# Side-chain replacements in a nanobody directed at ribosomal-protein-alanine acetyltransferase

The target was ribosomal-protein-alanine acetyltransferase from the Terrabacteria group.

Target sequence: MNYPIAALPQLETDRIILREISQDDALGMFNYAKRENVGPKAGWPPHEQIEQTSEIIKNMQESMLTETNIGVWAIVHKDDQKMIGTVGLHRLDQKKECVELGYVLSPDYCGQGLMKEACTTLIRWCFEDLQLYRLECGHFEFNTQSKRVIEKLGFRFEGISRKKVVLLDGSRCDLYNYSILKPEYNSKKLPW

Starting nanobody, numbered sequentially: QVQLVESGGGLVQPGGRLRLSCAASGFFFSMAIMQWYRQSPGTERELVAAISFNGGSTDYGDSVKGRFTISRDNAKTTVYLEMNSLKPEDTATYYCSAEIMFIDYWGRGTQVTVSS

Modelled complex:
Amino acid sequence: MNYPIAALPQLETDRIILREISQDDALGMFNYAKRENVGPKAGWPPHEQIEQTSEIIKNMQESMLTETNIGVWAIVHKDDQKMIGTVGLHRLDQKKECVELGYVLSPDYCGQGLMKEACTTLIRWCFEDLQLYRLECGHFEFNTQSKRVIEKLGFRFEGISRKKVVLLDGSRCDLYNYSILKPEYNSKKLPW
Amino acid sequence: QVQLVESGGGLVQPGGRLRLSCAASGFFFSMAIMQWYRQSPGTERELVAAISFNGGSTDYGDSVKGRFTISRDNAKTTVYLEMNSLKPEDTATYYCSAEIMFIDYWGRGTQVTVSS
């Protein structure tokens, strides 16, 4: 794989720009991260104050382009000129040429195909430019919205990690695991 | 900057006890899932224990369940691992880890050696 790299690329689609996250994104992120129906679906608590969001962005910036983490893009909606979510590449294993895709979108922008649009441009960069072999993604058993996104992106189901996740309320849930391999991408068998 | 500093490792006889500590700084500790991992030479890192950000839920690897206890003190920004009934197979480098919104942070590790 072509790593390390000097900077995260800016990527553009019809409706969105993916760019490196910055402190200017703190208000946009806080507006969705404070909501109770966002973070818990991905295992993190709602943000209680904007200073928590700013510190998390600082942590994201400090962790960018390391041996174990690639980084976080802000999703910017062109027409509304708003930061509306993130996509990120995490848990990098350079020897296995493997990384995990993570994402979140404001509930105000769900149901419009924007997450699929963001993820397809990032996946293309992963296999064409980064030269990744294996891209991983997953969702909690109850997160049917994320399941639909993962399936529309053409990820292959690999199995269930039984009761692996401990939720905020102390209950356990299954983790559903998926991947895309470089041969599947190169053969153009993905549904987009 | 995020820092995780482990301490409390050492040499102990089989059946012995140790307490590991991990001092954390550079992030909102109460927003992080804290974990202990271990690694022996020639193996992959394995999960030993995990604790939720408020301490309300814990999880353990099968080989240590019932013998090890994870806890946290959010006021001191410190996570602990109480290790009882230690066995030679527990010999490893033990790493503290924090997870914040998909990003994993690691300490440098502390050595635990269990031998007669």

All structures were predicted, and every verdict on binding came from scoring those models rather than from measurement.

## 1. F28Y and S52M

Binder F28, in CDR1, lay against target helix residues E51, Q52 and E55, while S52, in CDR2, had no steady partner. The double replacement was a far better predicted binder and became the template.

Y28 kept the same neighbours, and M52 reached target V166 and L168. Covering these aliphatic side chains with methionine was the likelier source of the gain, although neither replacement was tested alone.

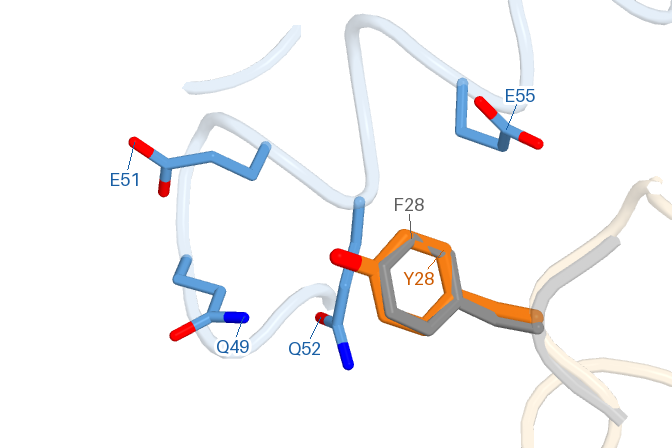
F28Y beside target E51, Q52 and E55, with the old side chain gray, the new one orange and target residues blue. In every panel, a dashed line is a polar contact in that particular model; some don't hold up in repeat predictions, and the text doesn't count them.

## 2. Y105F

In CDR3, Y105 rested on target N59 and S63 and hydrogen-bonded to the N59 backbone. Removing its hydroxyl brought a predicted gain, and F105 was carried forward.

The ring kept both partners without that bond, and binder V2 gained a backbone hydrogen bond to target E62. The hydroxyl may not have repaid the cost of shedding its water.

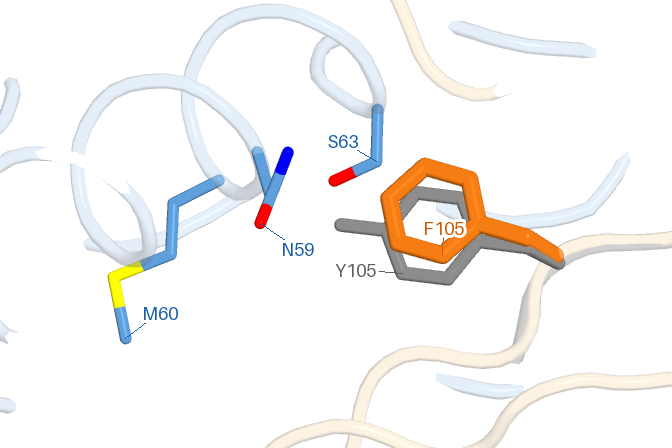
Y105F with target N59, M60 and S63.

## 3. F53P

F53, in CDR2, spanned target loop residues P45 and L168. The proline variant was inferior by the score and was discarded.

P53 touched only L168, which neighbouring binder M52 no longer reached. Proline was probably too short to bridge the two loops, and may have constrained the backbone.

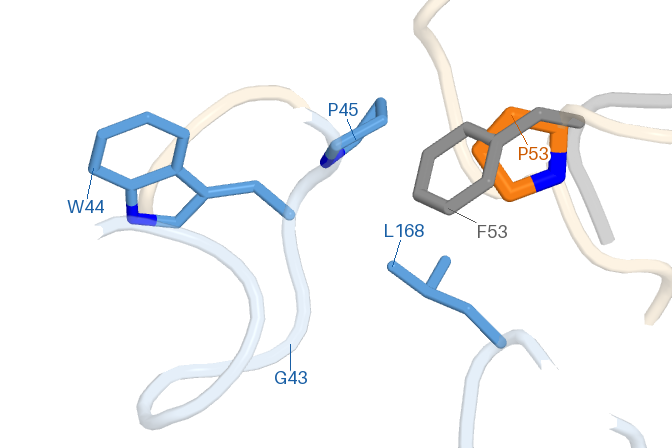
F53P with target W44, P45 and L168.

## 4. G26L and I100H

G26, in CDR1, made a backbone hydrogen bond to target N59, and I100, in CDR3, contacted target I56. Replacing both produced a large predicted loss.

H100 added target W44 and a hydrogen bond to H47, but L26 only grazed N59, and binder M101 lost target I56. A bulky residue at 26 may have disturbed the backbone's approach, or histidine may have crowded its neighbour.

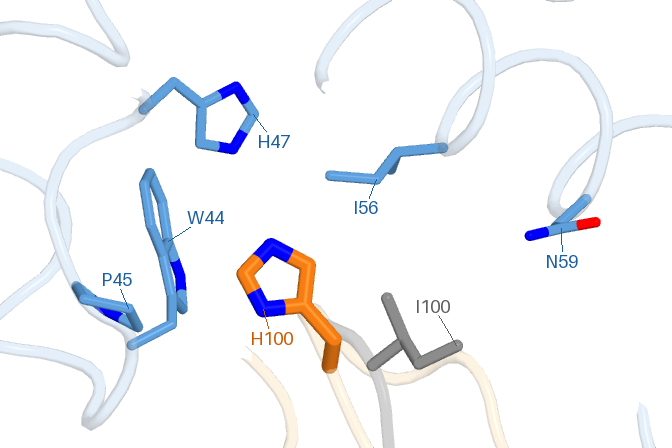
I100H among target W44, H47 and I56.

## 5. I33Y and T58M

I33, in CDR1, lightly brushed target G43, as T58, in CDR2, did target R172. This pair made a much poorer predicted binder.

Y33 found no lasting partner, M58 formed a backbone hydrogen bond to R172, and binder D104 lost its salt bridge to target R91. These changes did not clearly explain so large a drop.

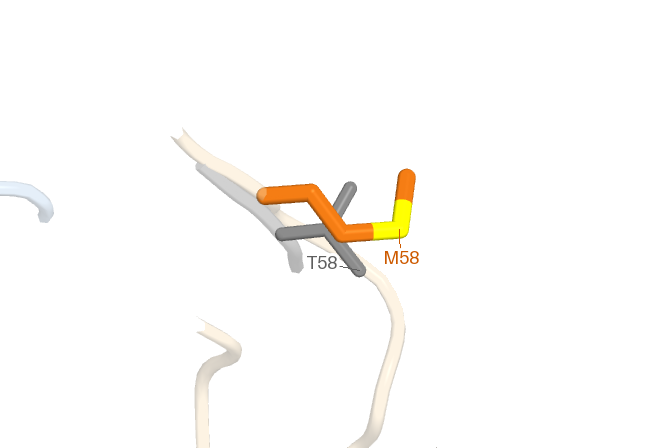
T58M, with no target residue near enough to be drawn.

## 6. F53Y

This step returned to binder F53 and its contacts with target P45 and L168. Tyrosine left the score essentially level, and the template stood.

Y53 kept both contacts and hydrogen-bonded to the target G43 backbone. The retained ring apparently mattered more than the extra bond.

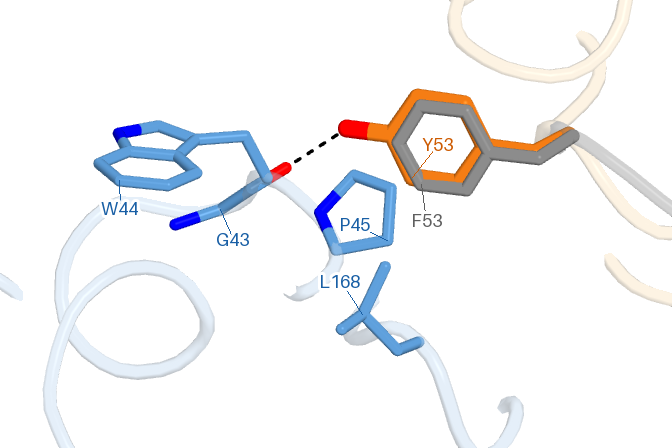
F53Y with target G43, P45 and L168.

## 7. F27W and D104S

F27, in CDR1, skimmed target E55 and N59, while D104, in CDR3, formed a salt bridge with target R91. The variant was far inferior by the score.

It could not be placed reliably on the target, so its contacts were unknown. Added bulk, lost charge or both could have been responsible.

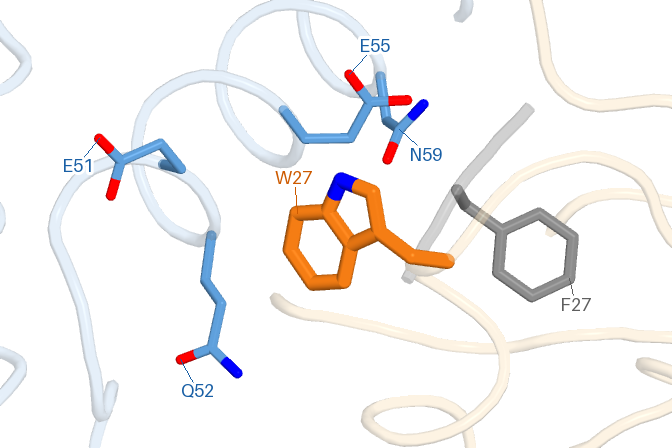
F27W laid onto the template's pose, near target E55 and N59.

## 8. E99D and F105Y

In CDR3, E99 was salt-bridged to target R91, and F105 lay against target N59 and S63. A large predicted loss followed their replacement.

D99 kept the bridge. Y105 regained its hydrogen bond to the N59 backbone, while the bond from binder V2 to target E62 disappeared. Reversing step 2 probably accounted for part of the loss, and the shorter acid may have added to it.

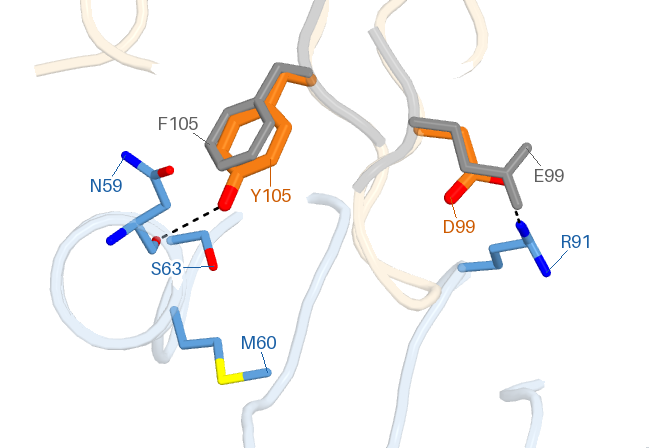
F105Y and E99D with target N59, S63 and R91.

## 9. F102L

Binder F102, in CDR3, covered target strand residues H90 and G102. Leucine was about equal by the score and was not adopted.

L102 kept H90 but not G102, and binder I103 regained contact with H90. A smaller hydrophobic group evidently sufficed, perhaps helped by its neighbour.

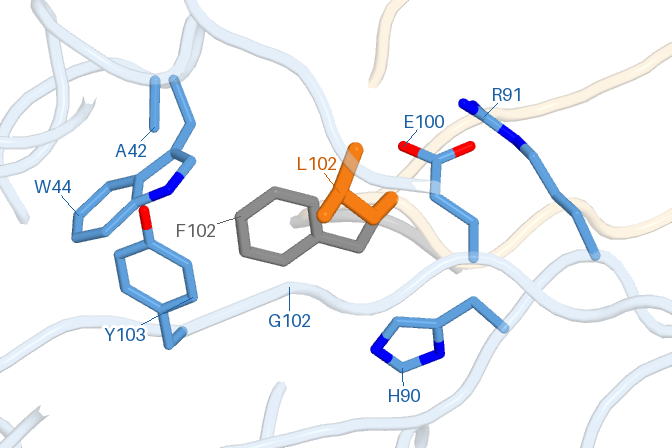
F102L near target A42, H90 and G102.

## 10. Y28K and M101N

Binder Y28 lay along target E51, Q52 and E55, and M101, in CDR3, sat among target W44, I56 and M60. The result was a far poorer predicted binder.

K28 retained only Q52 and formed no salt bridge with the nearby glutamates. N101 lost M60, and binder I100 lost target I56. Giving up a broad ring and placing an amide in a nonpolar site were both plausible costs.

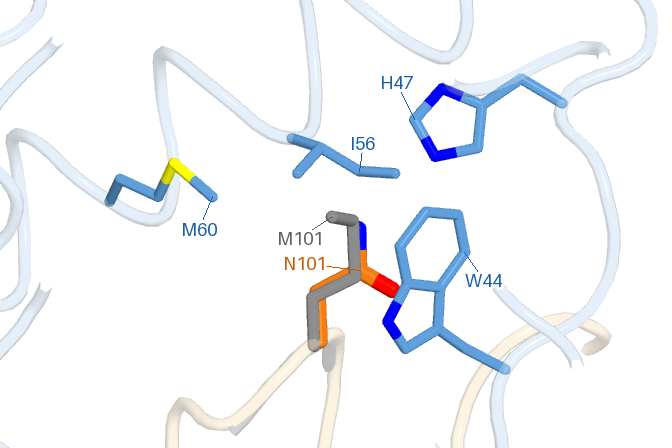
M101N among target W44, I56 and M60.

## 11. S57P and D104F

S57, in CDR2, made slight contact with target V166, D169 and G170, and binder D104 paired with target R91. Predicted binding scarcely moved, so the template was retained.

P57 settled against target L168 and G170, and F104 against R91. Binder E99 also lost its salt bridge to R91. Both bridges thus seemed dispensable here, possibly because the new packing compensated.

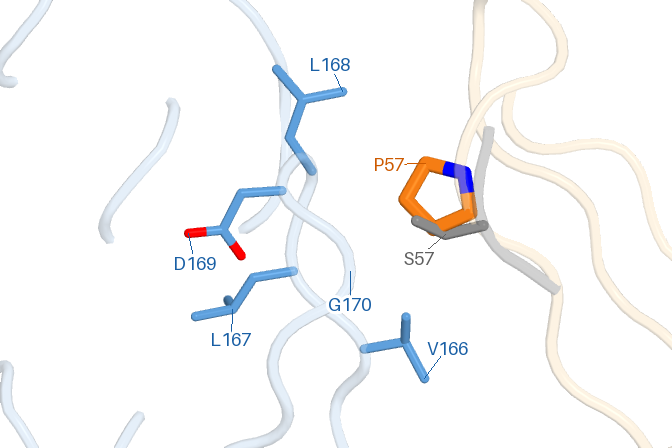
S57P beside target V166, L168 and G170.

## 12. S57D and E99G

Binder S57 sat at the fringe of target V166, D169 and G170, while E99 bridged to target R91. The score marked this combination as far inferior.

D57 contacted V166 and G170, G99 had no steady partner, and binder M101 lost target M60. Aspartate may have been repelled by target D169, or glycine may have loosened CDR3.

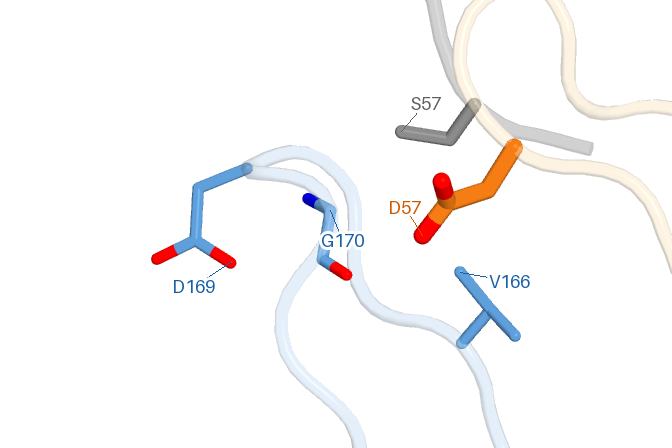
S57D beside target V166, D169 and G170.

## 13. I103R and F105W

In CDR3, I103 touched target M60, and F105 touched target N59 and S63. Enlarging both gave a large predicted loss.

No trustworthy binding arrangement emerged. A charge beside M60 or an oversized ring against the helix might have caused this, but the two could not be separated.

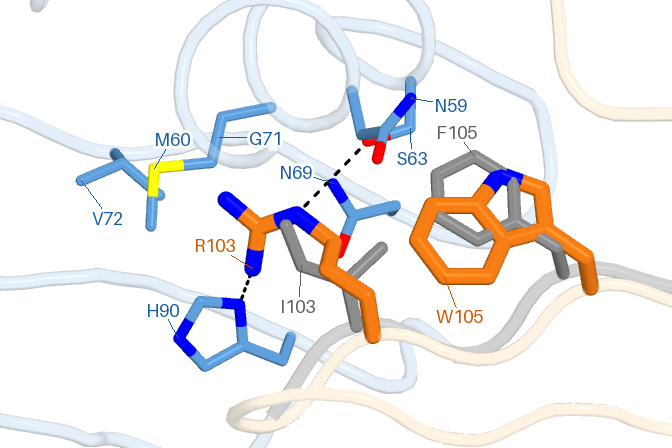
I103R and F105W with target N59, M60, S63 and H90.

## 14. F27Y and F53I

Binder F27 was loosely associated with target E55 and N59, and F53 spanned target P45 and L168. The variant was a poorer predicted binder.

Y27 remained peripheral. I53 kept both partners, but binder M52 lost L168, as it had with proline. An aromatic ring at 53 may therefore have supported its neighbour, though a cost from Y27 remained possible.

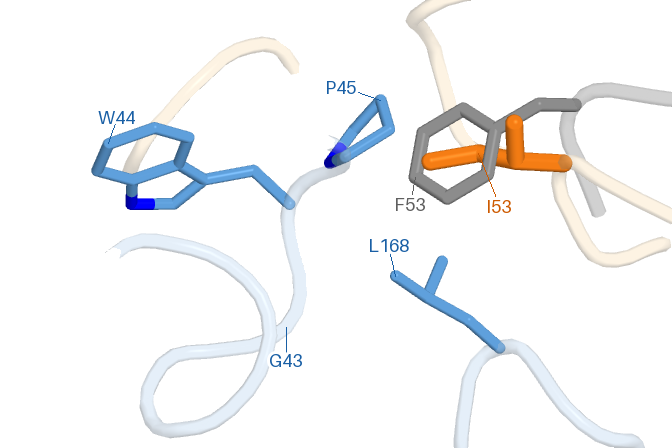
F53I with target W44, P45 and L168.

## 15. Y28F and E99L

Binder Y28 contacted target E51, Q52 and E55, and E99 held its salt bridge to target R91. Together the replacements were superior by the score and formed the new template.

F28, the starting residue, kept the same partners. L99 only grazed R91, while binder I103 regained target H90. Leucine may have supported the CDR3 loop better than glutamate, aspartate or glycine, but its contribution was not isolated.

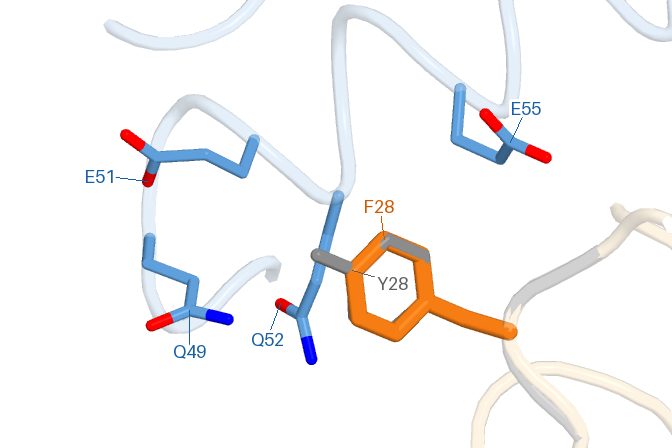
Y28F with target E51, Q52 and E55.

## 16. S57P

Binder S57, still in faint contact with target V166 and G170, was now replaced alone. There was no appreciable predicted change, and serine stayed.

P57 lay against G170, binder F102 added target V104, and binder I103 added target S63. Proline appeared to be tolerated at this edge, although the extra contacts earned nothing.

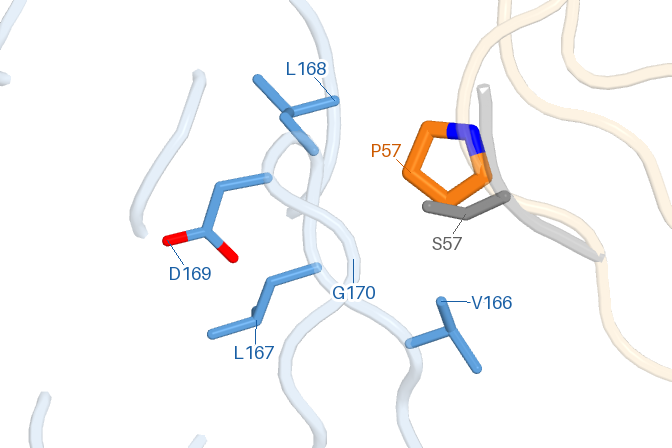
S57P near target V166 and G170.

## 17. M31N and F102I

M31, in CDR1, lay against target P45, H47 and Q52, and binder F102 against target A42, H90 and G102. Their replacement brought a predicted loss.

N31 hydrogen-bonded to Q52 and touched target I56 but gave up P45 and H47. I102 kept only H90. Since leucine had been tolerated at 102, M31N was the stronger suspect, although branched isoleucine might have fitted differently.

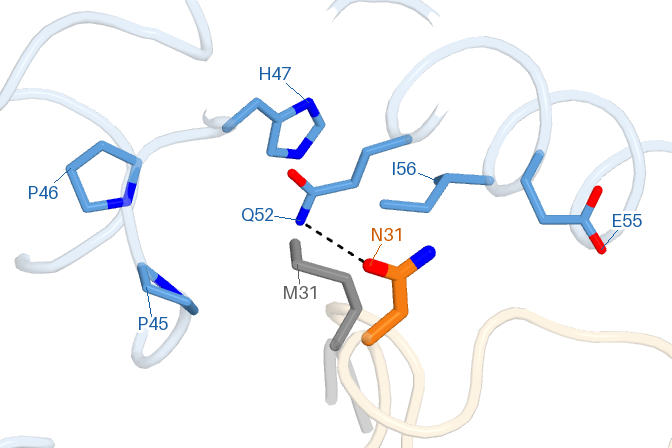
M31N with target P45, H47, Q52 and I56.

## 18. F27Y and M31N

Binder F27 skirted target E55 and N59, while M31 contacted target P45, H47 and Q52. This pairing was a much poorer predicted binder.

Y27 stayed marginal. N31 again traded P45 and H47 for a hydrogen bond to Q52, and binder I100 lost target I56. Lost nonpolar contact was a likely cause, but both replacements had also appeared in other losing pairs.

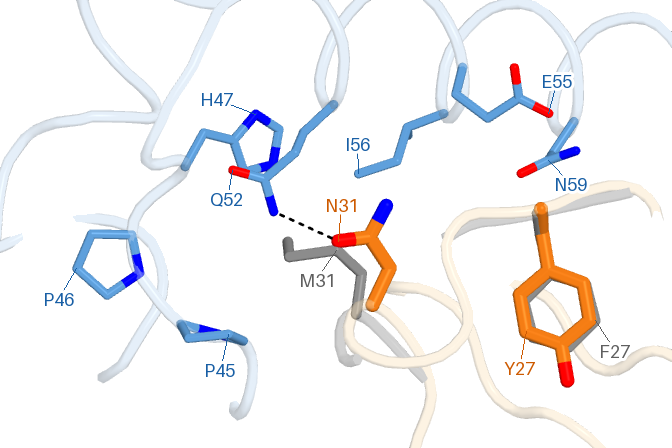
M31N and F27Y with target P45, H47, Q52, E55 and N59.

## The resulting design

The template from step 15 was the best overall. It carried S52M, E99L and Y105F, had a confidently modelled interface, and was a far better predicted binder than the start.

Final sequence: QVQLVESGGGLVQPGGRLRLSCAASGFFFSMAIMQWYRQSPGTERELVAAIMFNGGSTDYGDSVKGRFTISRDNAKTTVYLEMNSLKPEDTATYYCSALIMFIDFWGRGTQVTVSS

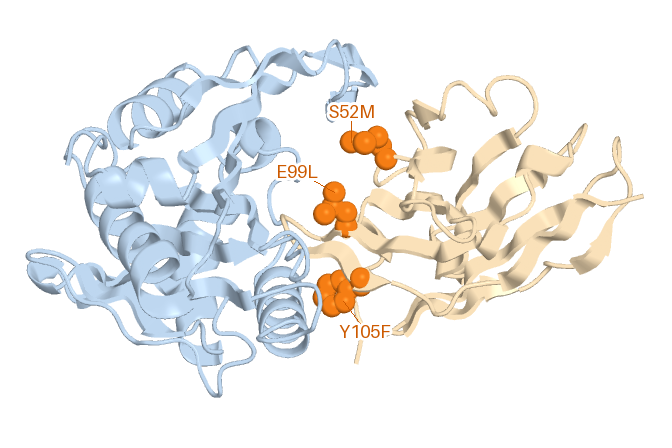
The final complex, with the target pale blue, the binder pale orange and side chains differing from the start as orange spheres.

## What the target favored

The predictions favored a largely nonpolar binding face. In CDR1, this meant an aromatic ring at 28 along target E51, Q52 and E55, and methionine at 31 against target P45 and H47. In CDR2, it meant methionine at 52 and an aromatic ring at 53, together covering target P45, V166 and L168.

In CDR3, hydrophobic residues at 100–103 covered target W44, I56, M60 and H90, with phenylalanine or leucine acceptable at 102. Phenylalanine was preferred to tyrosine at 105, against target N59 and S63. Position 99 accepted leucine and needed no salt bridge. The best design also kept binder G26 hydrogen-bonded to target N59, and binder D59 and D104 paired with target R172 and R91, respectively.

The predictions argued against proline at 53 and, on the weaker evidence of paired replacements, against polar or charged residues at 28, 31, 100, 101 and 103, and added bulk at 26, 27, 33 and 105. They favored preserving nonpolar contact over trading it for another hydrogen bond.